Student: How does a binder hold on to helices where greasy side chains lie among acids and bases? It has to cover the oily surface while accommodating charges of both signs. That is the problem at this site on an aldolase from the Rhizobium/Agrobacterium group.

The target sequence, possibly one domain of the protein: MYALRERGRALEDKFAYDQSFQFRAEARRNKLMGLWAASLLGVADADGYVQDLVSFTLDDKTLHDIATKLRHDFDAAGIAVTDEQLQAKMHDLLIEVVKEMQTA

The starting nanobody: EVQLVESGGGLVKPGGSLRLSCAASGFTSSISAMAWFRQAPGKEREFVSAIIGSDIIFYADSVKGRFTISRDNAKNSLYLQMNSLRAEDTAVYYCAASRRIPDEYPDPSEYSYWGQGTLVTVSS

A model of the two together, with the target as the first chain:
Amino acid sequence: MYALRERGRALEDKFAYDQSFQFRAEARRNKLMGLWAASLLGVADADGYVQDLVSFTLDDKTLHDIATKLRHDFDAAGIAVTDEQLQAKMHDLLIEVVKEMQTA
Amino acid sequence: EVQLVESGGGLVKPGGSLRLSCAASGFTSSISAMAWFRQAPGKEREFVSAIIGSDIIFYADSVKGRFTISRDNAKNSLYLQMNSLRAEDTAVYYCAASRRIPDEYPDPSEYSYWGQGTLVTVSS
Repeated sequence: MYALRERGRALEDKFAYDQSFQFRAEARRNKLMGLWAASLLGVADADGYVQDLVSFTLDDKTLHDIATKLRHDFDAAGIAVTDEQLQAKMHDLLIEVVKEMQTA
Repeated sequence: EVQLVESGGGLVKPGGSLRLSCAASGFTSSISAMAWFRQAPGKEREFVSAIIGSDIIFYADSVKGRFTISRDNAKNSLYLQMNSLRAEDTAVYYCAASRRIPDEYPDPSEYSYWGQGTLVTVSS
């Protein structure tokens, strides 16, 4: 049942020891999601796009979900990225961030 | 202990094409980002293109639409397909790599490993 979904569980096991580590990893993952989206969208100011996206995810008004924001931006630009592809990318980038943070 | 070697430079007429290669060796499994930079005589090294991971790609505005970066992780190789070459593209081209995900991908200081460069000359 969970071989592929257990990738998510294995990731949470790596984060179980430190809530601060998890928060930092997710913040850095969101920056990478912004860079990835900026690359696909072809934006002129990738740093500005990433800053706006990160500010959006830290603004606790209505949305905590970076995927909802990116969905809207991709749809507006005509870029075909499914919700499943977004979630897969979020998981993949979090794994890469965790590897970097644990070897730094 | 990452070593980078560029190849593929040469003399080409305006409008021509070249494909640069960069072979990485040593402890390459930890490379998170690779990039091309270039330096014309008397100028500072300038950003050309970067790939972060396998598919996060950026180009300098001056090369967008003409250059294509790609990476073969299995061979630890980086490529730059350069089309529609112009005289202003004349430079020594450098391959760069970082084990860490760069915070500022166009900044050369983000990259710890550098090749020796390959000369591209665009002239009639």

Tutor: The target's Leu32, Leu35 and Trp36 supply the oily surface, with Arg28, Lys31, Asp47, Lys89, Glu96 and Glu100 supplying charge. The nanobody meets them through its CDR2 and CDR3 loops. Numbering is sequential along each chain, with no antibody scheme. Every structure and outcome here is a computed prediction, not a laboratory measurement. Each variant is compared with the reference, the best design so far.

Student: The first swap is F58L, in CDR2. What does Phe58 touch, and how does leucine compare?

Tutor: The ring lies against the target's Leu35, Ala38, Ser39 and Ala46. The variant ranks higher and becomes the reference. Leu58 keeps only Leu35, but the binder's Ile56 reaches target Leu32, and framework Lys64 hydrogen-bonds to the target backbone at Val43 and Ala44. Binder Glu104 escapes the like charge of target Asp47, while binder Asp103 loses its salt bridge to target Lys31. A smaller side chain may let the nanobody settle differently.

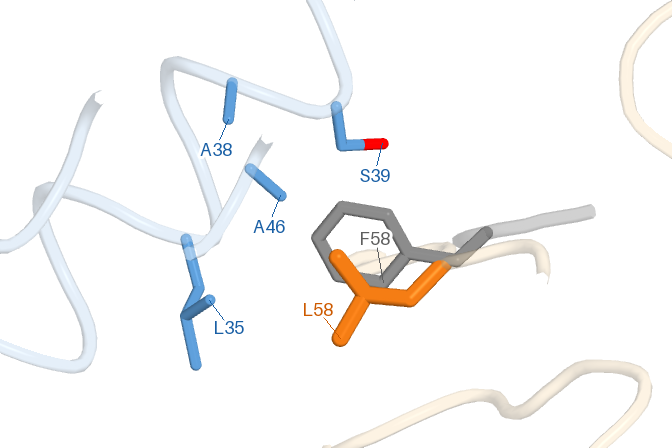
F58L beside target Leu35, Ala38, Ser39 and Ala46, with the old side chain gray, the new one orange and target residues blue. In every panel, a dashed line is a polar contact in that particular model; the text counts only contacts that most of the models share.

Student: What about L58V together with R100Y in CDR3?

Tutor: Leu58 rests on target Leu35, and Arg100 on target Glu100. This pair scores far below the reference and is dropped. Tyr100 still meets Glu100, but Val58 only grazes Leu35. Binder Ile56 gains target Leu93, and binder Tyr105 stops leaning on target Asp47. Valine may be too short, though neither swap is tested alone.

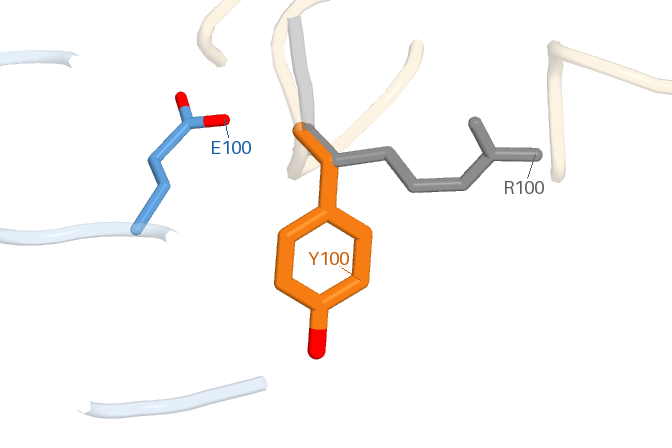
R100Y beside target Glu100.

Student: And S32K, in CDR1?

Tutor: The binder's Ser32 has no consistent partner on the target. Lysine outperforms it in silico and is carried forward. Lys32 forms a salt bridge with target Glu96, which seems to outweigh the loss of contact between binder Ile56 and target Leu32, and between binder Ile101 and target Val97.

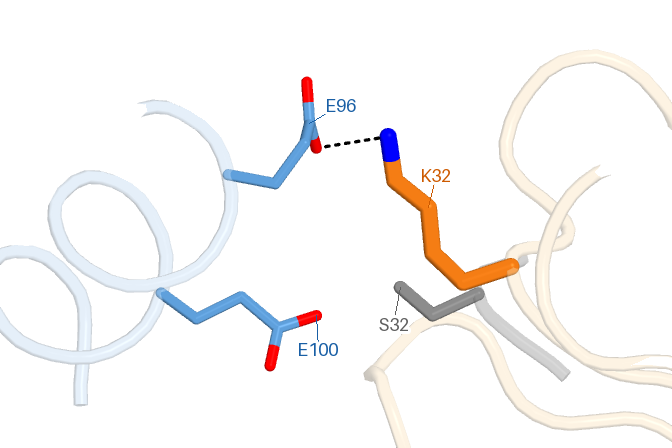
S32K with target Glu96 and Glu100.

Student: What happens with I56Q, in CDR2?

Tutor: Ile56 nestles against the target's Leu35 and Trp36. The variant ranks far lower, so isoleucine stays. The prediction cannot place this binder reliably, which leaves the contacts of Gln56 unknown. A polar amide is probably a poor match for that oily surface, since it would give up water without finding new hydrogen bonds.

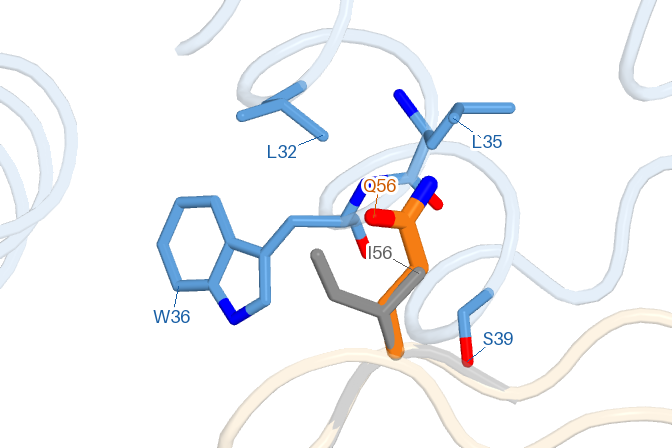
I56Q laid onto the reference's pose, with target Leu32, Leu35, Trp36 and Ser39.

Student: How does K32N fare when combined with R100Y?

Tutor: Lys32 pairs with target Glu96, while Arg100 lies along target Glu100 and hydrogen-bonds to its backbone. The combination underperforms in silico and is set aside. Asn32 merely brushes those two glutamates, and Tyr100 stays against Glu100 without the hydrogen bond. The lost salt bridge is a plausible cause, but tyrosine may contribute.

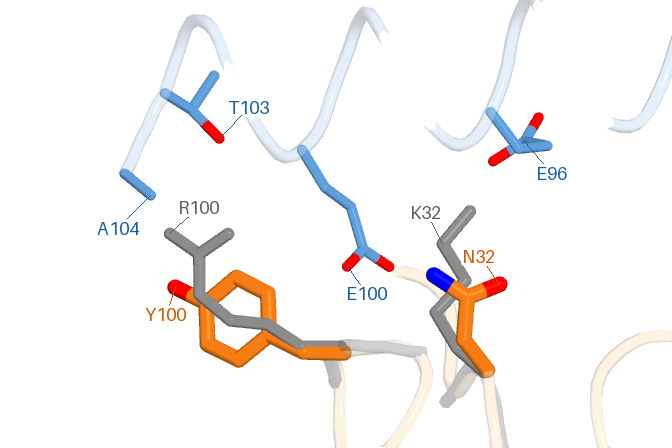
K32N and R100Y with target Glu96, Glu100, Thr103 and Ala104.

Student: What does R99Y do in CDR3?

Tutor: Arg99 makes only glancing contact with target Glu100. The variant ranks about level, and the reference stands. Tyr99 is just as peripheral, which may be why exchanging a charge for a ring matters little.

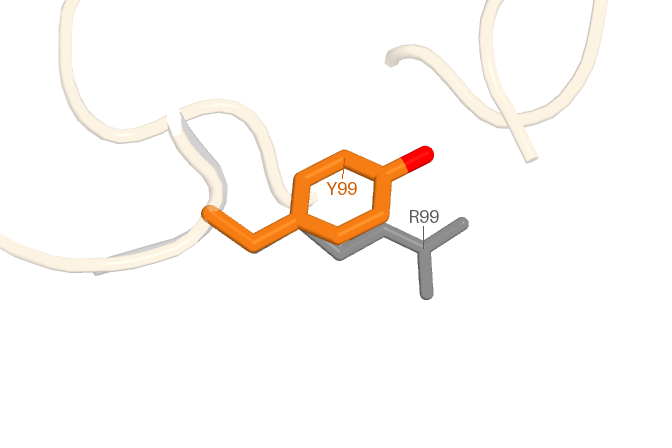
R99Y, with no target residue near enough to draw.

Student: What of I57V in CDR2 with P106N in CDR3?

Tutor: Ile57 hydrogen-bonds through its backbone to target Ser39, and Pro106 has no lasting target contact. This variant scores above the reference, so both swaps are kept. Val57 makes the same backbone bond, and Asn106 just skims target Asp47. These contacts don't explain the gain, and neither swap can take the credit alone.

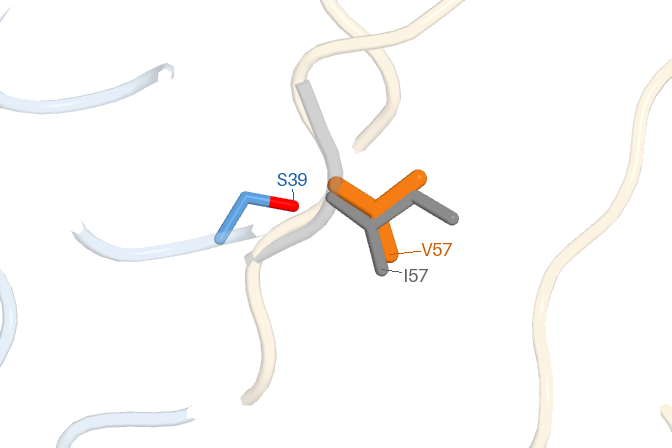
I57V beside target Ser39.

Student: And G53L, in CDR2?

Tutor: Gly53, lacking a side chain, makes no regular contact with the target. Leucine ranks higher and joins the reference. It lies against target Glu96. A glutamate has a hydrocarbon stem below its charged tip, so a nonpolar neighbor can plausibly fill space there while binder Lys32 pairs with the charge.

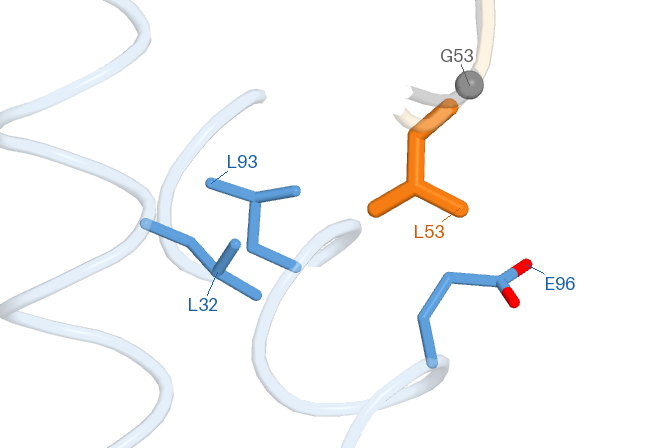
G53L with target Leu32, Leu93 and Glu96.

Student: Suppose L58F comes with E104D in CDR3?

Tutor: In the reference, Leu58 touches target Leu35, and Glu104 forms a salt bridge with target Lys31. The pair ranks lower and is not kept. Phe58 again spans the target's Leu35, Ala38, Ser39 and Ala46, while Asp104 loses the bridge and sits near target Asp47, acid against acid. Binder Lys64 loses its bond to target Val43, and binder Arg100 and Ile101 lose packing against target Glu100 and Glu96, respectively. Either the bulk or the repulsion could be responsible.

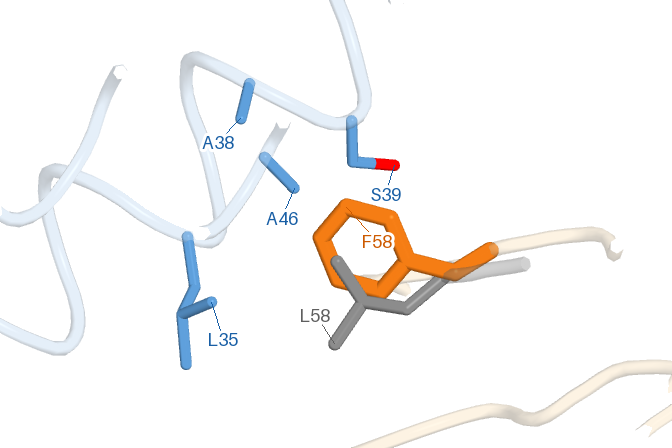
L58F with target Leu35, Ala38, Ser39 and Ala46.

Student: How does L53T compare?

Tutor: Leu53 leans on target Glu96. Threonine scores below it, so leucine remains. Thr53 gives up that contact and only grazes target Leu93. Like glycine, it appears to lack the reach.

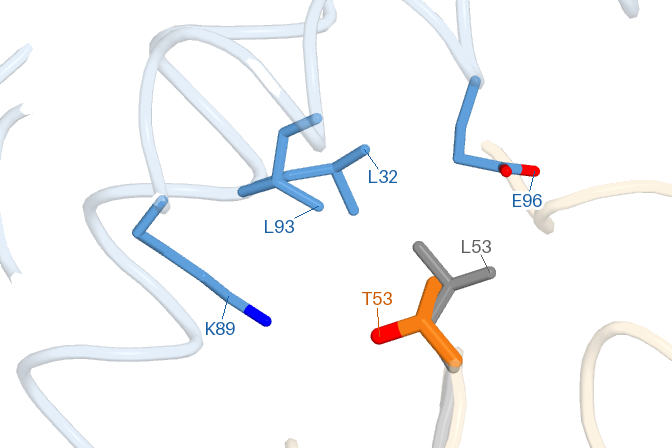
L53T with target Leu32, Lys89, Leu93 and Glu96.

Student: What about R100T?

Tutor: Arg100 rests against target Glu100. The ranking is essentially unchanged, and arginine stays. Thr100 rests there too, suggesting that this contact does not depend on a positive charge.

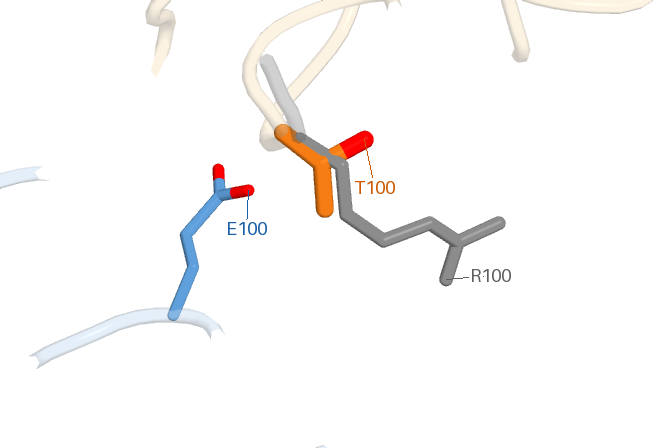
R100T beside target Glu100.

Student: And I101Y, its neighbor in CDR3?

Tutor: Ile101 makes backbone hydrogen bonds with the target's Arg28 and Glu100, and fits against its Leu32, Glu96 and Glu100. The variant underperforms in silico, leaving the reference as it is. Tyr101 keeps all of that and adds a hydrogen bond to Glu96. However, binder Glu104 trades its bridge with target Lys31 for a place near target Asp47, and binder Tyr105 loses its hydrogen bond to that aspartate. The larger ring may shift the loop, costing more than it gains locally.

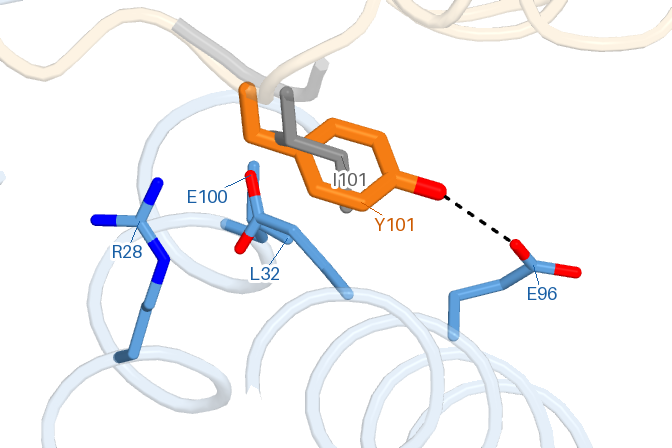
I101Y with target Arg28, Leu32, Glu96 and Glu100.

Student: Where does V57N land?

Tutor: Val57 holds target Ser39 by a backbone hydrogen bond. The variant scores about the same, and valine is retained. Asn57 preserves the bond, as one might expect when the main chain does the work.

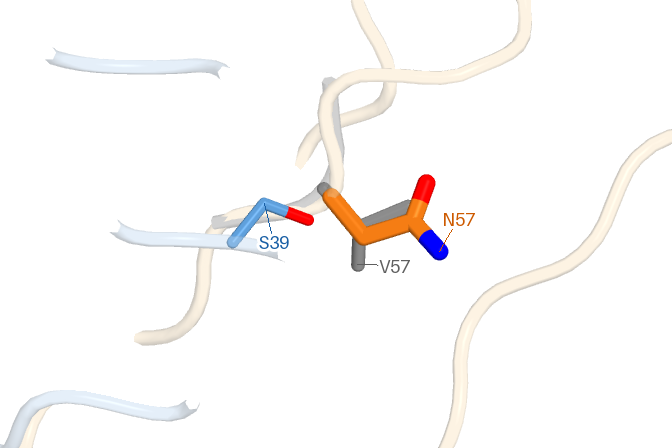
V57N beside target Ser39.

Student: What happens with R99L?

Tutor: Arg99 scarcely reaches target Glu100. Leucine ranks alongside it and is not adopted. Leu99 has the same faint contact, so the side chain probably contributes little to the interface.

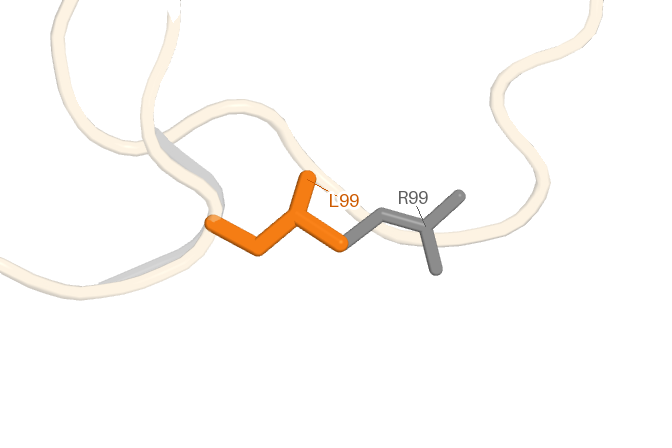
R99L, with no target residue close enough to show.

Student: And D55H, in CDR2?

Tutor: Asp55 forms a salt bridge with target Lys89. With histidine the design ranks lower, so aspartate stays. His55 still hydrogen-bonds to the lysine, but a mostly neutral ring presumably cannot replace the attraction between opposite charges.

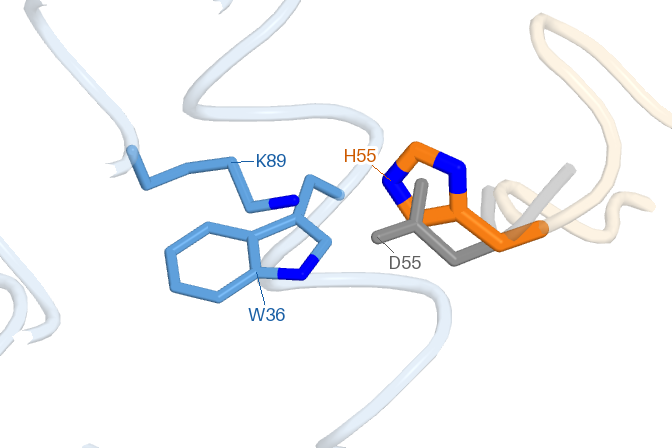
D55H with target Trp36 and Lys89.

Student: How about R99K?

Tutor: Arg99, again, only brushes target Glu100. The result is roughly a tie, and the reference holds. Lys99 brushes it as well, fitting the idea that this position is indifferent to the chemistries tried.

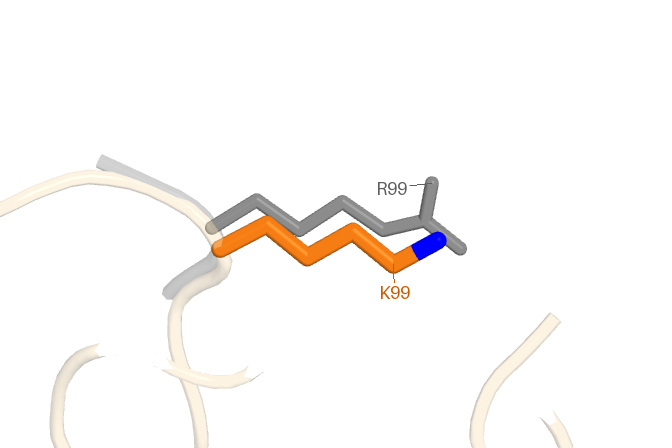
R99K, with no target residue within drawing range.

Student: What does Y105L do in CDR3?

Tutor: Tyr105 lies against the target's Leu35 and Asp47 and hydrogen-bonds to the aspartate. The variant scores far below the reference and is discarded. Leu105 retains only a slight touch on Leu35. Tyrosine seems to do two jobs, covering nonpolar surface with its ring and offering its hydroxyl to an acid, and the shorter leucine does little of the first and none of the second.

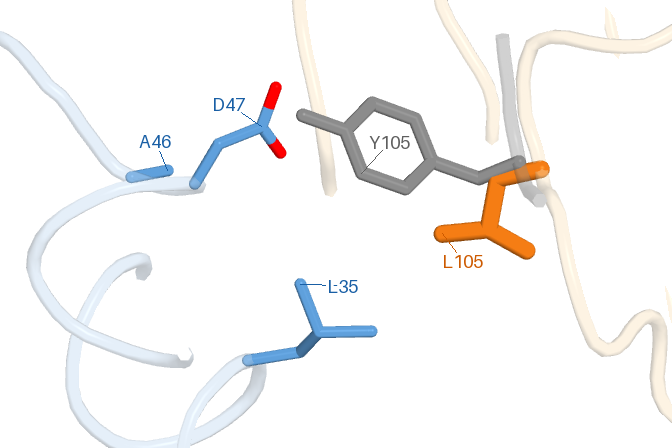
Y105L with target Leu35, Ala46 and Asp47.

Student: And R100K?

Tutor: Arg100 lies along target Glu100. Lysine ranks about even with it, so the reference is unchanged. Lys100 keeps the contact, as threonine does, which suggests that nothing specific to arginine is needed.

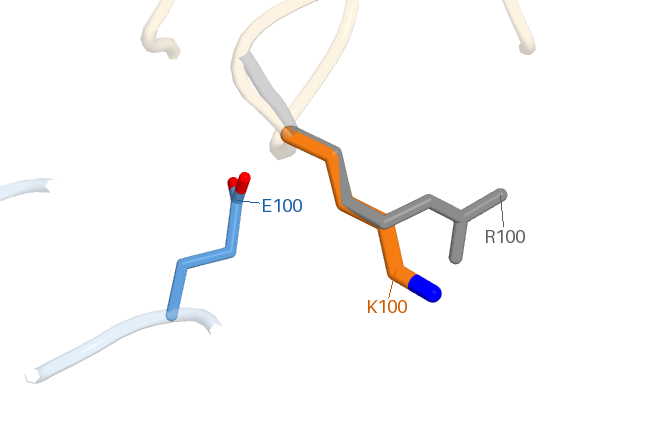
R100K beside target Glu100.

Student: Which design comes out best overall?

Tutor: The one carrying S32K, G53L, I57V, F58L and P106N. It ranks far higher than the start, and its interface is predicted with confidence.

Its sequence: EVQLVESGGGLVKPGGSLRLSCAASGFTSSIKAMAWFRQAPGKEREFVSAIILSDIVLYADSVKGRFTISRDNAKNSLYLQMNSLRAEDTAVYYCAASRRIPDEYNDPSEYSYWGQGTLVTVSS

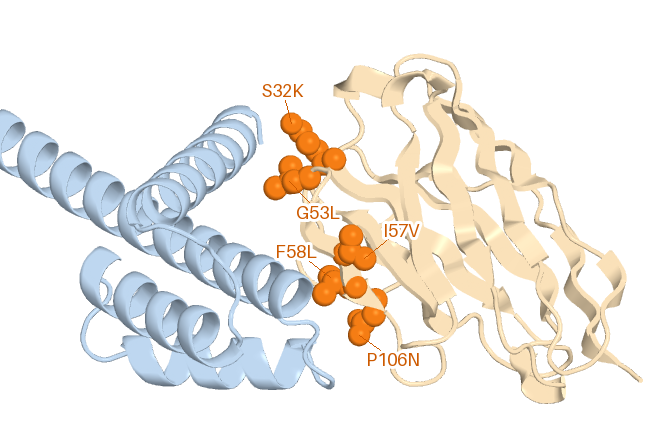
The whole final complex, with the target pale blue, the binder pale orange and the side chains that differ from the start as orange spheres.

Student: So what does this target want from a binder?

Tutor: The predictions favor a nonpolar center, with binder Ile56 on target Leu35 and Trp36, a medium-sized Leu58 beside it, and Tyr105 spanning target Leu35 and Asp47. They also favor Ile101 against target Leu32, and a side chain with leucine's reach at binder position 53 to meet target Glu96.

Around that center they favor opposite charges: binder Lys32 with target Glu96, even though target Lys99 is close, and binder Asp55 with target Lys89. The best design also pairs binder Asp103 and Glu104 with target Arg28 and Lys31, respectively, though no variant tests either position alone. Binder position 57 appears to work through its backbone, position 99 accepts every replacement tried, and position 100 accepts threonine or lysine, while tyrosine there appears only in lower-ranking pairs.

The predictions argue against a polar amide at binder position 56, leucine at 105, a bulky ring at 101, phenylalanine at 58, short side chains at 53 and losing the charge at 32 or 55. More tentatively, they disfavor bringing the acid at 104 near target Asp47. An extra contact seems to help only when the rest of the interface can accommodate it.